Substitutions in an antibody Fv against a Nocardia inhibitor I9 domain-containing protein

This site on the Nocardia inhibitor I9 domain-containing protein posed a mixed chemical problem. Its strands presented nonpolar side chains and exposed backbone, bordered by acidic loops and a helix, so a binder had to cover hydrophobic surface while accommodating the polar groups beside it.

Target sequence: MQNDSTVFRVRFIPLIDKPSGEDESEFTSRLKSVGAMVIYGEYPDAVTIGATTQAADHIAELPFVRTVDVVIED

Starting Fv: VH: QVQLVQSGAEVVKPGASVKVSCKASGYTFTNYLLHWVRQAPGQGLEWIGSISPLKELTNYAQKFQGRATLTVDTSISTAYMELSRLRSDDTAVYYCTRNSKDYFLEMAVWGKGTTVTVSS VL: DIVMTQTPLSLSVTPGQPASISCKSSQSLVNKYGITFLSWYLQKPGQSPQSLIYKASKRASGVPDRFSGSGSGTDFTLKISRVEAEDVGVYYCGQGLFFQITFGSGTKVEIK

Predicted structure:
């Protein structure tokens, strides 16, 4: 059994106005569906998650997500 | 200062359920991952599960899947662990612990524990 | 589940002398990105556990530099360069690969 779970940093596309409740709900729903955990933070700030690479790729597909990067350093 | 204040000791009968609370203060409750860990008398540590308080994203140890339920009430910054169908070997001290900011496995802040005794 | 094996089960140390605790995992704790999912905890008598080491070798905040962690893959070591009376308690290693946490059985450290 190979597991590529690690810690990722999710960054969102900047908003001109207040955070979108619809985007926050979609983000949370995607996290749940792919089995990711939030280690720290909440939308629209950067969010640190625990996930597999496949799960992270699915999170990166969200149109309001700018980047999903592996956290390698403290 | 960051604190996790747990509910008081419980004595329960086999087959019943117990619900332990953990009230957080000194930090933004919704931002941090919480874990629940237990320790039977004279024994080591056993992880029960974890919860991300925002939208109650949960992850359970296989042993506890279907018996443990982790929930939160964000309006009062409180986490709950409920364990059902209790047996005598569920007698333990139950801890809540908060993870560090950026690393999954650094359980940085610990509650003082809640003793649950399962007795006939 | 990943099994964590600690040795020794107990250790009696003269104050000021070094101590070494071993933790072995049933599979590698290093993921494909080179991150190691191993932590060390200390439970002093009558207290809750406290974090000592994360990522195998990083000291938690406030932990004295006499504590050091090392190892990779499946073999890990916690060292105390000079044991002090306040270091007595039970030491646990824990892993979180796959975000499923398991702990070693513990190593009790006493002063003789």
């Amino acid at each position: 059994m190979q597991n590529d779970s690690t810690v990722f940093r999710v960054r969102f596309i900047p908003l001109i106005d207040k955070p979108s409740g619809e985007d926050e709900s979609e983000f949370t729903s995607r996290l749940k569906s792919v089995g990711a955990m939030v280690i720290y933070g909440e939308y629209p700030d950067a969010v640190t998650i625990g996930a597999t690479t496949q799960a992270a790729d699915h999170i990166a597909e969200l149109p309001f997500v700018r980047t999903v990067d592996v956290v390698i350093e403290d | 200062q960051v604190q996790l204040v747990q509910s008081g000791a419980e004595v329960v009968k086999p087959g019943a359920s117990v619900k332990v609370s953990c009230k957080a203060s000194g930090y933004t409750f919704t931002n941090y991952l919480l874990h629940w860990v237990r320790q039977a008398p004279g024994q080591g540590l056993e992880w029960i599960g974890s919860i991300s308080p925002l939208k109650e994203l949960t992850n359970y140890a296989q042993k506890f899947q279907g018996r443990a339920t982790l929930t939160v009430d964000t309006s009062i910054s409180t986490a709950y662990m409920e364990l059902s169908r209790l047996r005598s070997d569920d007698t333990a001290v139950y801890y809540c612990t908060r993870n560090s900011k950026d690393y999954f496995l650094e359980m940085a802040v610990w509650g003082k524990g809640t003793t649950v005794t399962v007795s006939s | 589940d990943i099994v964590m094996t600690q040795t020794p089960l107990s250790l009696s140390v003269t104050p000021g002398q070094p101590a070494s605790i071993s933790c072995k995992s049933s599979q590698s704790l290093v993921n494909k990105y080179g991150i190691t999912f191993l932590s060390w905890y200390l439970q002093k008598p009558g207290q809750s556990p406290q974090s000592l080491i994360y990522k195998a070798s990083k000291r938690a905040s406030g932990v004295p530099d006499r504590f050091s962690g090392s190892g990779s893959g499946t073999d890990f070591t916690l060292k105390i360069s000079r044991v002090e009376a306040e270091d007595v308690g039970v030491y646990y290693c824990g892993q979180g690969l796959f975000f499923q946490i398991t702990f070693g059985s513990g190593t009790k450290v006493e002063i003789k």

Binder residues are marked HC (heavy chain) or LC (light chain), unmarked residues are the target's, and numbering is sequential along each chain. All structures, and all judgments of whether binding rose, fell or held, came from computation rather than measurement. Each mutant was made from and compared with the template, the best design up to that point.

HC N31K was a better predicted binder than the starting Fv. The lysine kept the backbone hydrogen bond with G41 and the packing against Y40 and G41, while adding contact with E42 and a salt bridge to D45. A long cationic side chain probably suited this acidic loop. Although LC K32 lost its salt bridge to D4, the mutant became the template.

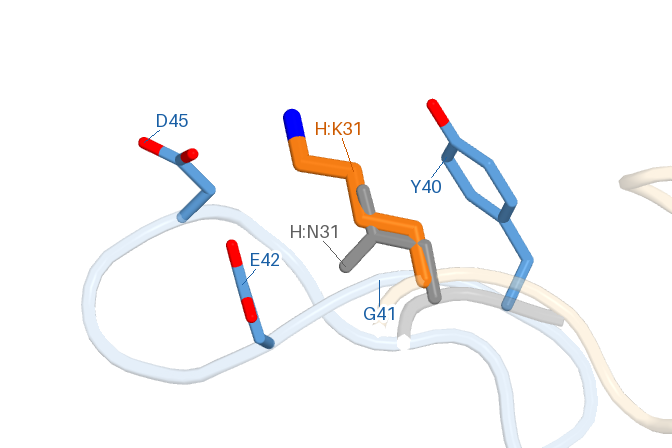
HC N31K is shown with Y40, G41, E42 and D45, with the old side chain gray, the new one orange and target residues blue. Here and below, any dashes link polar atoms that lie close in one sampled model; the text goes by what most predictions agree on, which may be fewer bonds.

LC N31Q + Y33N + K55R + F99W was computed to be strongly unfavorable. In the template, LC N31 hydrogen-bonded to T6 and the S5 backbone, LC Y33 bonded to T53, and LC F99 covered S5, T6, G50 and A51. The mutant could not be placed reliably on the target, so its contacts were unknown.

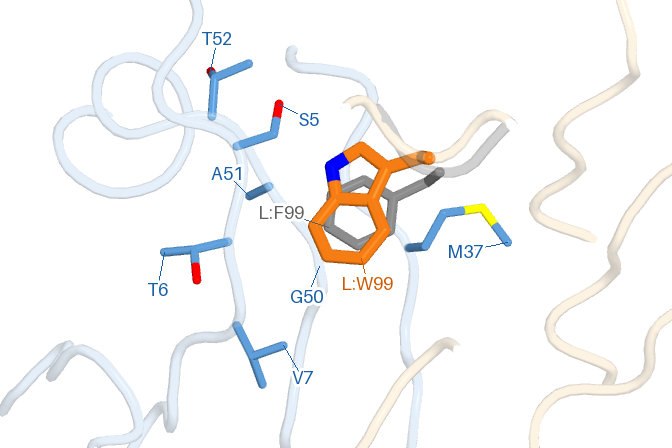
LC F99W is shown with target S5, T6, G50 and A51.

With HC S52W + L54Y, the modelled interface improved. The tryptophan extended the serine's V38 contact to G41 and E42 and hydrogen-bonded to the G41 backbone. The tyrosine still met E42 and added a hydrogen bond to E24, which a leucine side chain cannot offer. Either could have supplied the gain, and both were carried forward.

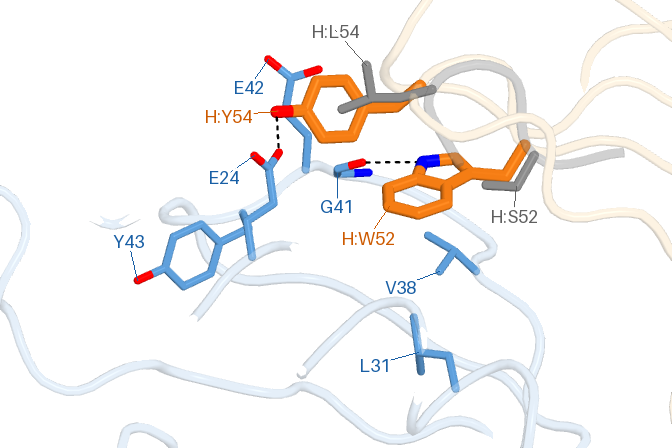
HC S52W + L54Y is shown with target E24, V38, G41 and E42.

HC Y103L + F104I left predicted binding about the same and was not kept. The isoleucine met M37 and I39 as the phenylalanine had, suggesting that no ring was required there. The leucine, replacing a tyrosine without a stable contact, only grazed I39.

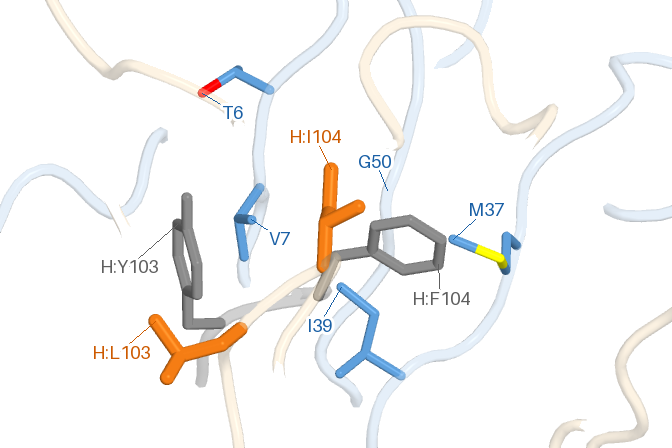
HC Y103L + F104I is shown with target M37 and I39.

HC W52S + K55Q + L57F + LC F98N was computed to be favorable. HC K55 had rested against E24 and T28, whereas the glutamine hydrogen-bonded to the backbone of A36 and V38, plausibly a good use of its amide. HC F57 lay against G35 and M37 instead of L31 and K32. The restored HC S52 kept only the V38 contact, HC Y54 gained T28 and V38, and LC position 98 stayed peripheral. No substitution was isolated, and all entered the template.

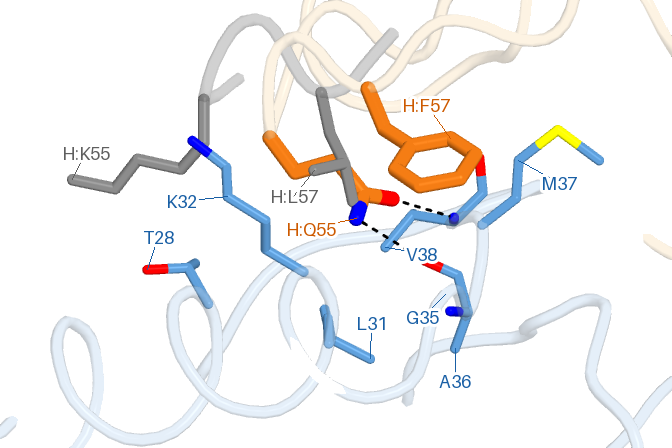
HC K55Q + L57F is shown with target G35, A36, M37 and V38.

HC Y32D + L33Y + K101D + LC Y33R was a far poorer predicted binder. HC D32 gave up most of the tyrosine's packing against Y40, and HC Y33 lacked the leucine's backbone hydrogen bond with I39. HC D101 still met Y40, while LC R33 kept the T53 bond but lost F8. Adding carboxylates against an acidic target may have compounded these losses.

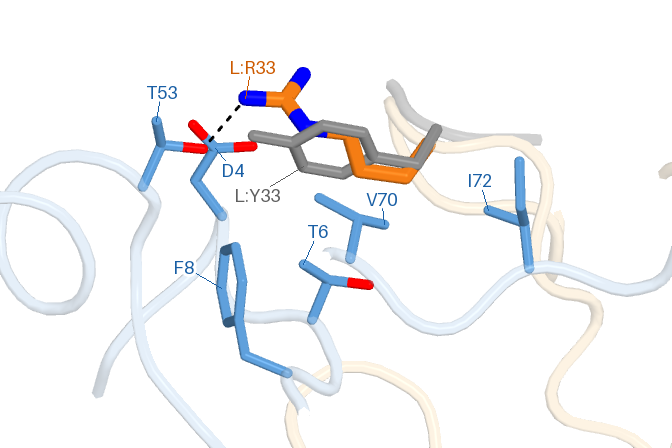
LC Y33R is shown with target T6, F8, T53 and V70.

HC D102N was computed to be roughly neutral and was not adopted. It removed a salt bridge to R9 and a hydrogen bond to T48, but also a negative charge near D74, which then engaged LC Y54 and LC K55. These effects may have cancelled.

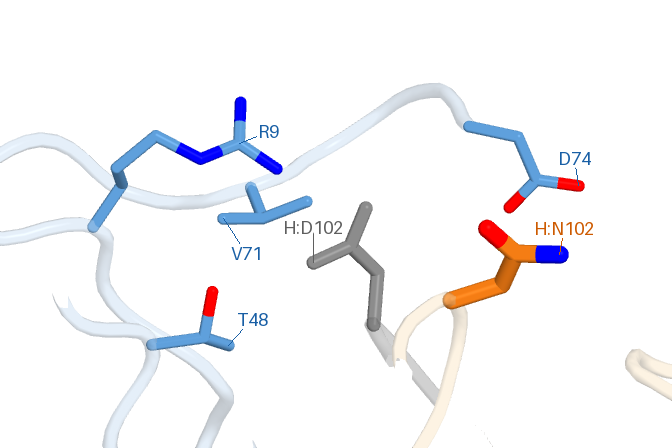
HC D102N is shown with target R9, T48 and D74.

With HC K31H + LC Q27T + Y33V + F37L, the modelled interface deteriorated sharply. The histidine preserved the lysine's packing but not its D45 salt bridge. The valine reached I72 but lost F8 and the T53 hydrogen bond, and the marginal contacts of LC positions 27 and 37 disappeared. The missing polar bonds probably contributed.

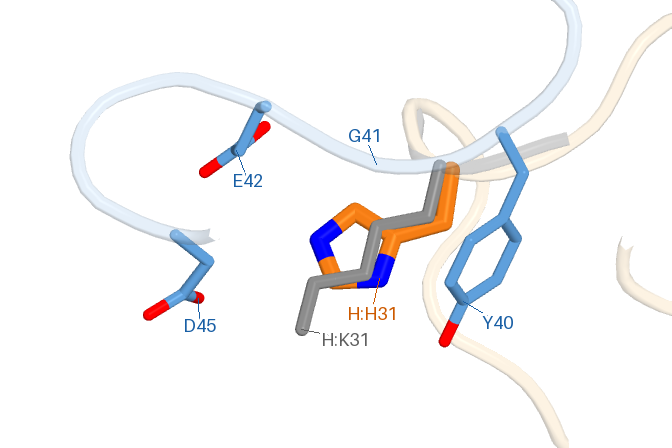
HC K31H is shown with target Y40, G41, E42 and D45.

HC K31H + LC V30Y + Y33I + F99W was a poorer predicted binder. Again the histidine lost D45, and the isoleucine lost F8 and T53. The larger rings offered no evident compensation, since LC Y30 only brushed N3 and LC W99 covered the same residues as the phenylalanine.

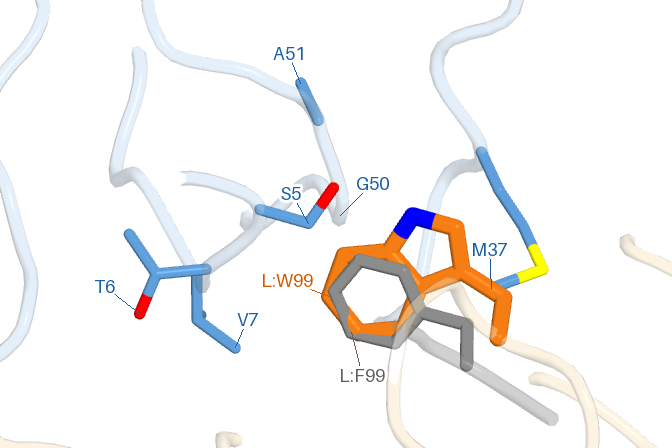
LC F99W is shown with target S5, T6, M37 and G50.

HC F104H made little difference to predicted binding, and the template stood. The phenylalanine had touched M37, whereas the histidine found no stable partner, suggesting that this contact mattered little.

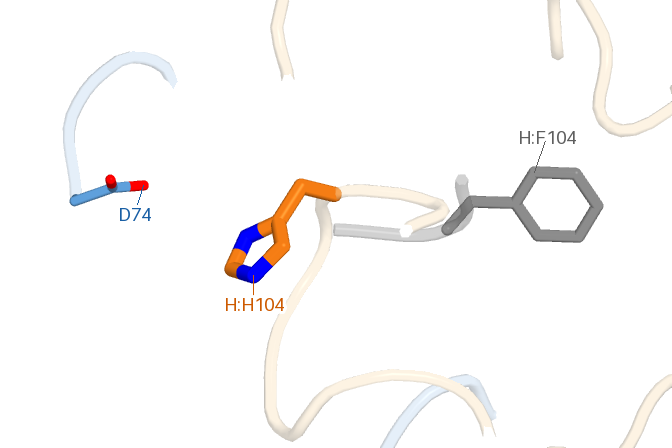
HC F104H is shown with target D74, the old binder superimposed on the new pose.

HC F57N + LC Y33Q + F37Y + F99W was computed to be unfavorable. The asparagine relinquished G35 and M37, and the glutamine lost F8 and T53. LC Y37 gained a hydrogen bond to the S5 backbone and LC W99 exchanged M37 for I39, apparently too little to offset the losses.

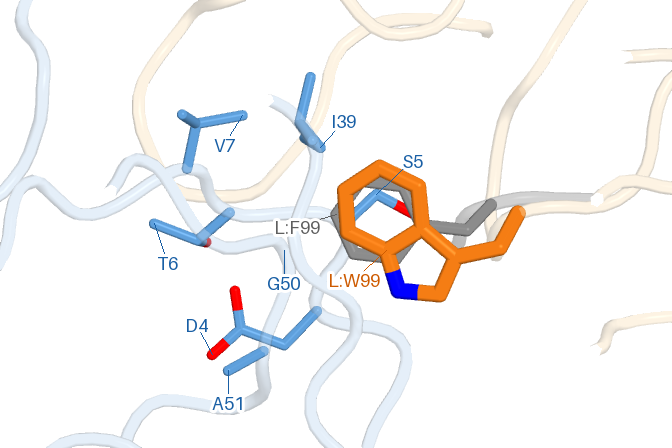
LC F99W is shown with target S5, T6, I39 and G50.

For HC Q55W + LC N31T, the modelled interface deteriorated. The tryptophan reached F27, E42, Y43 and the G41 backbone, but forfeited the glutamine's bonds to A36 and V38. Its bulk may also explain why HC S52 and HC Y54 lost V38. The threonine touched T6 without reproducing the asparagine's hydrogen bonds, so either chain could have been responsible.

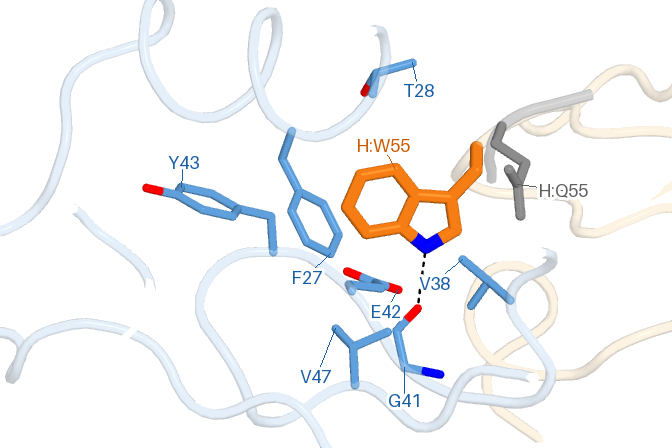
HC Q55W is shown with target F27, V38, G41, E42 and Y43.

LC V30T was an essentially equivalent predicted binder and was not retained. Valine and threonine, similar in shape, both merely skirted N3, consistent with a position at the rim.

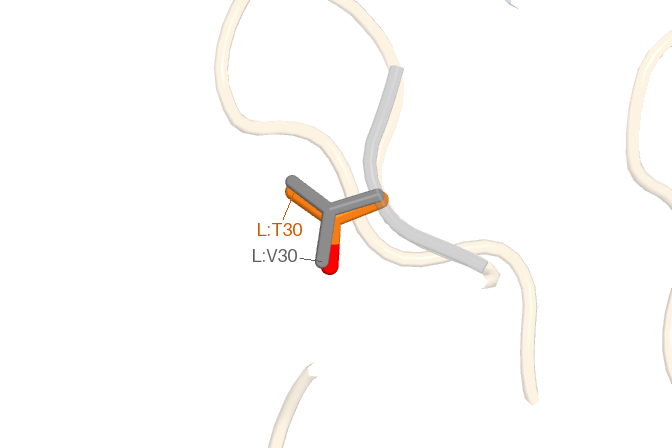
LC V30T is shown with no target residue near enough to be drawn.

HC Q55G + F57R + N99M + F104Y gave a poorer predicted binder. Glycine removed the amide that had bonded to A36 and V38, although the arginine recovered a bond to the A36 backbone. HC M99 and HC Y104 made little or no contact, and HC D102 lost R9 and T48. The cost could not be assigned to one substitution.

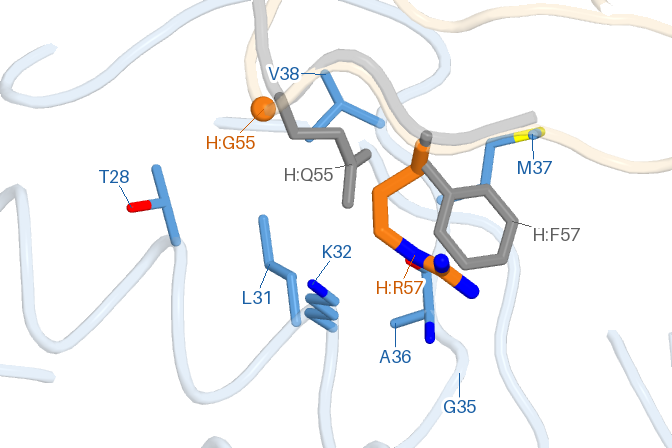
HC Q55G + F57R is shown with target K32, G35, A36, M37 and V38.

HC L33F + S52G was computed to be unfavorable. The phenylalanine retained the leucine's contacts with M37 and I39, while the glycine loosened contact with V38. These modest changes did not clearly explain the result.

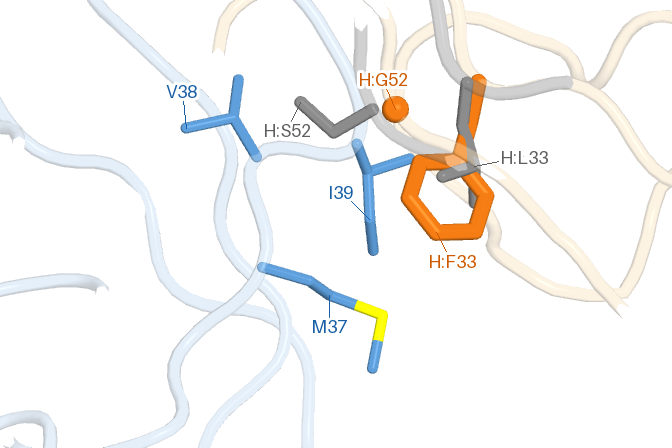
HC L33F + S52G is shown with target M37, V38 and I39.

With HC Y32R + LC Y33N + L97A + F99I, the modelled interface deteriorated greatly. The arginine still met Y40, but LC N33 lost T6, F8 and T53, LC A97 lost N3, and LC I99 kept only S5. The smaller side chains probably left the target's N-terminal segment poorly covered.

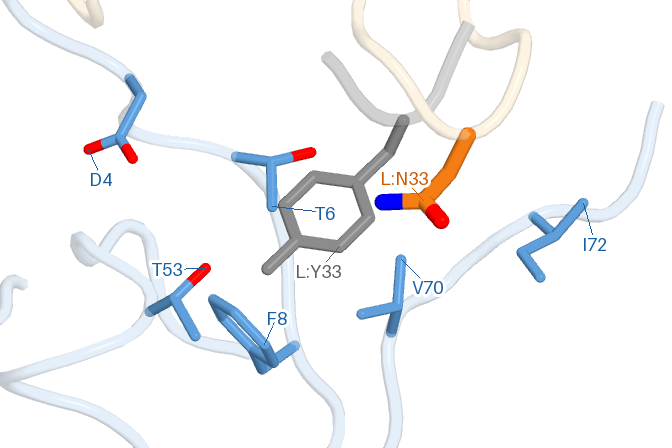
LC Y33N is shown with target T6, F8, T53, V70 and I72.

HC K31H + LC N31R + Y33R + F99L was a much poorer predicted binder. It replaced the side chains that had bonded to D45, S5, T6 and T53, along with the ring over G50. No dependable model of the complex emerged, leaving the cause uncertain.

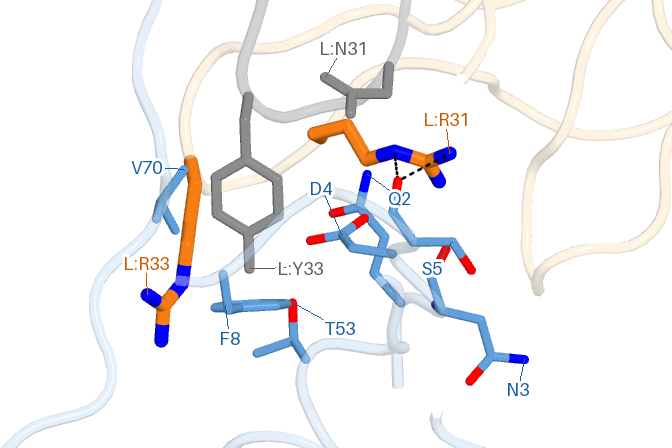
LC N31R + Y33R is shown with target N3, S5, F8, T53 and V70.

The best design overall was HC N31K + L54Y + K55Q + L57F + LC F98N, a far better predicted binder than the starting Fv, with a confidently modelled interface.

Final Fv: VH: QVQLVQSGAEVVKPGASVKVSCKASGYTFTKYLLHWVRQAPGQGLEWIGSISPYQEFTNYAQKFQGRATLTVDTSISTAYMELSRLRSDDTAVYYCTRNSKDYFLEMAVWGKGTTVTVSS VL: DIVMTQTPLSLSVTPGQPASISCKSSQSLVNKYGITFLSWYLQKPGQSPQSLIYKASKRASGVPDRFSGSGSGTDFTLKISRVEAEDVGVYYCGQGLNFQITFGSGTKVEIK

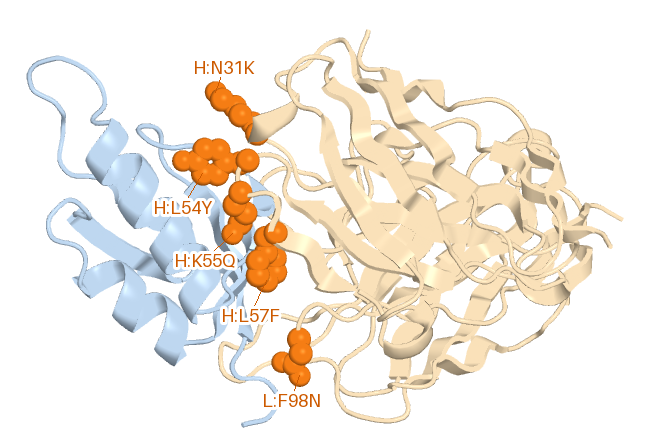
The final complex is shown with the target pale blue, the binder pale orange and the side chains that differ from the start as orange spheres.

The predictions favored a heavy chain that paired with exposed target backbone and complemented the neighboring acids: lysine at HC 31 for D45, tyrosine at HC 54 for E24, glutamine at HC 55 for the A36 and V38 backbone, and phenylalanine at HC 57 over G35 and M37. HC Y32 and HC L33 completed the packing against Y40 and I39. On the light chain they favored the short amide of LC N31 at S5 and T6, the ring and hydroxyl of LC Y33 among T6, F8, V70 and T53, and the ring of LC F99 over S5, T6 and G50. Most of these preferences were inferred from combined substitutions, and only the gain from HC K31 was isolated.

HC 102, HC 103, HC 104 and LC 30 tolerated some change without predicted benefit. The combinations to avoid were those that replaced LC N31, LC Y33 or LC F99, removed the HC K31 charge or HC Q55 amide, or altered HC Y32 or HC L33, all of which were computed to be unfavorable.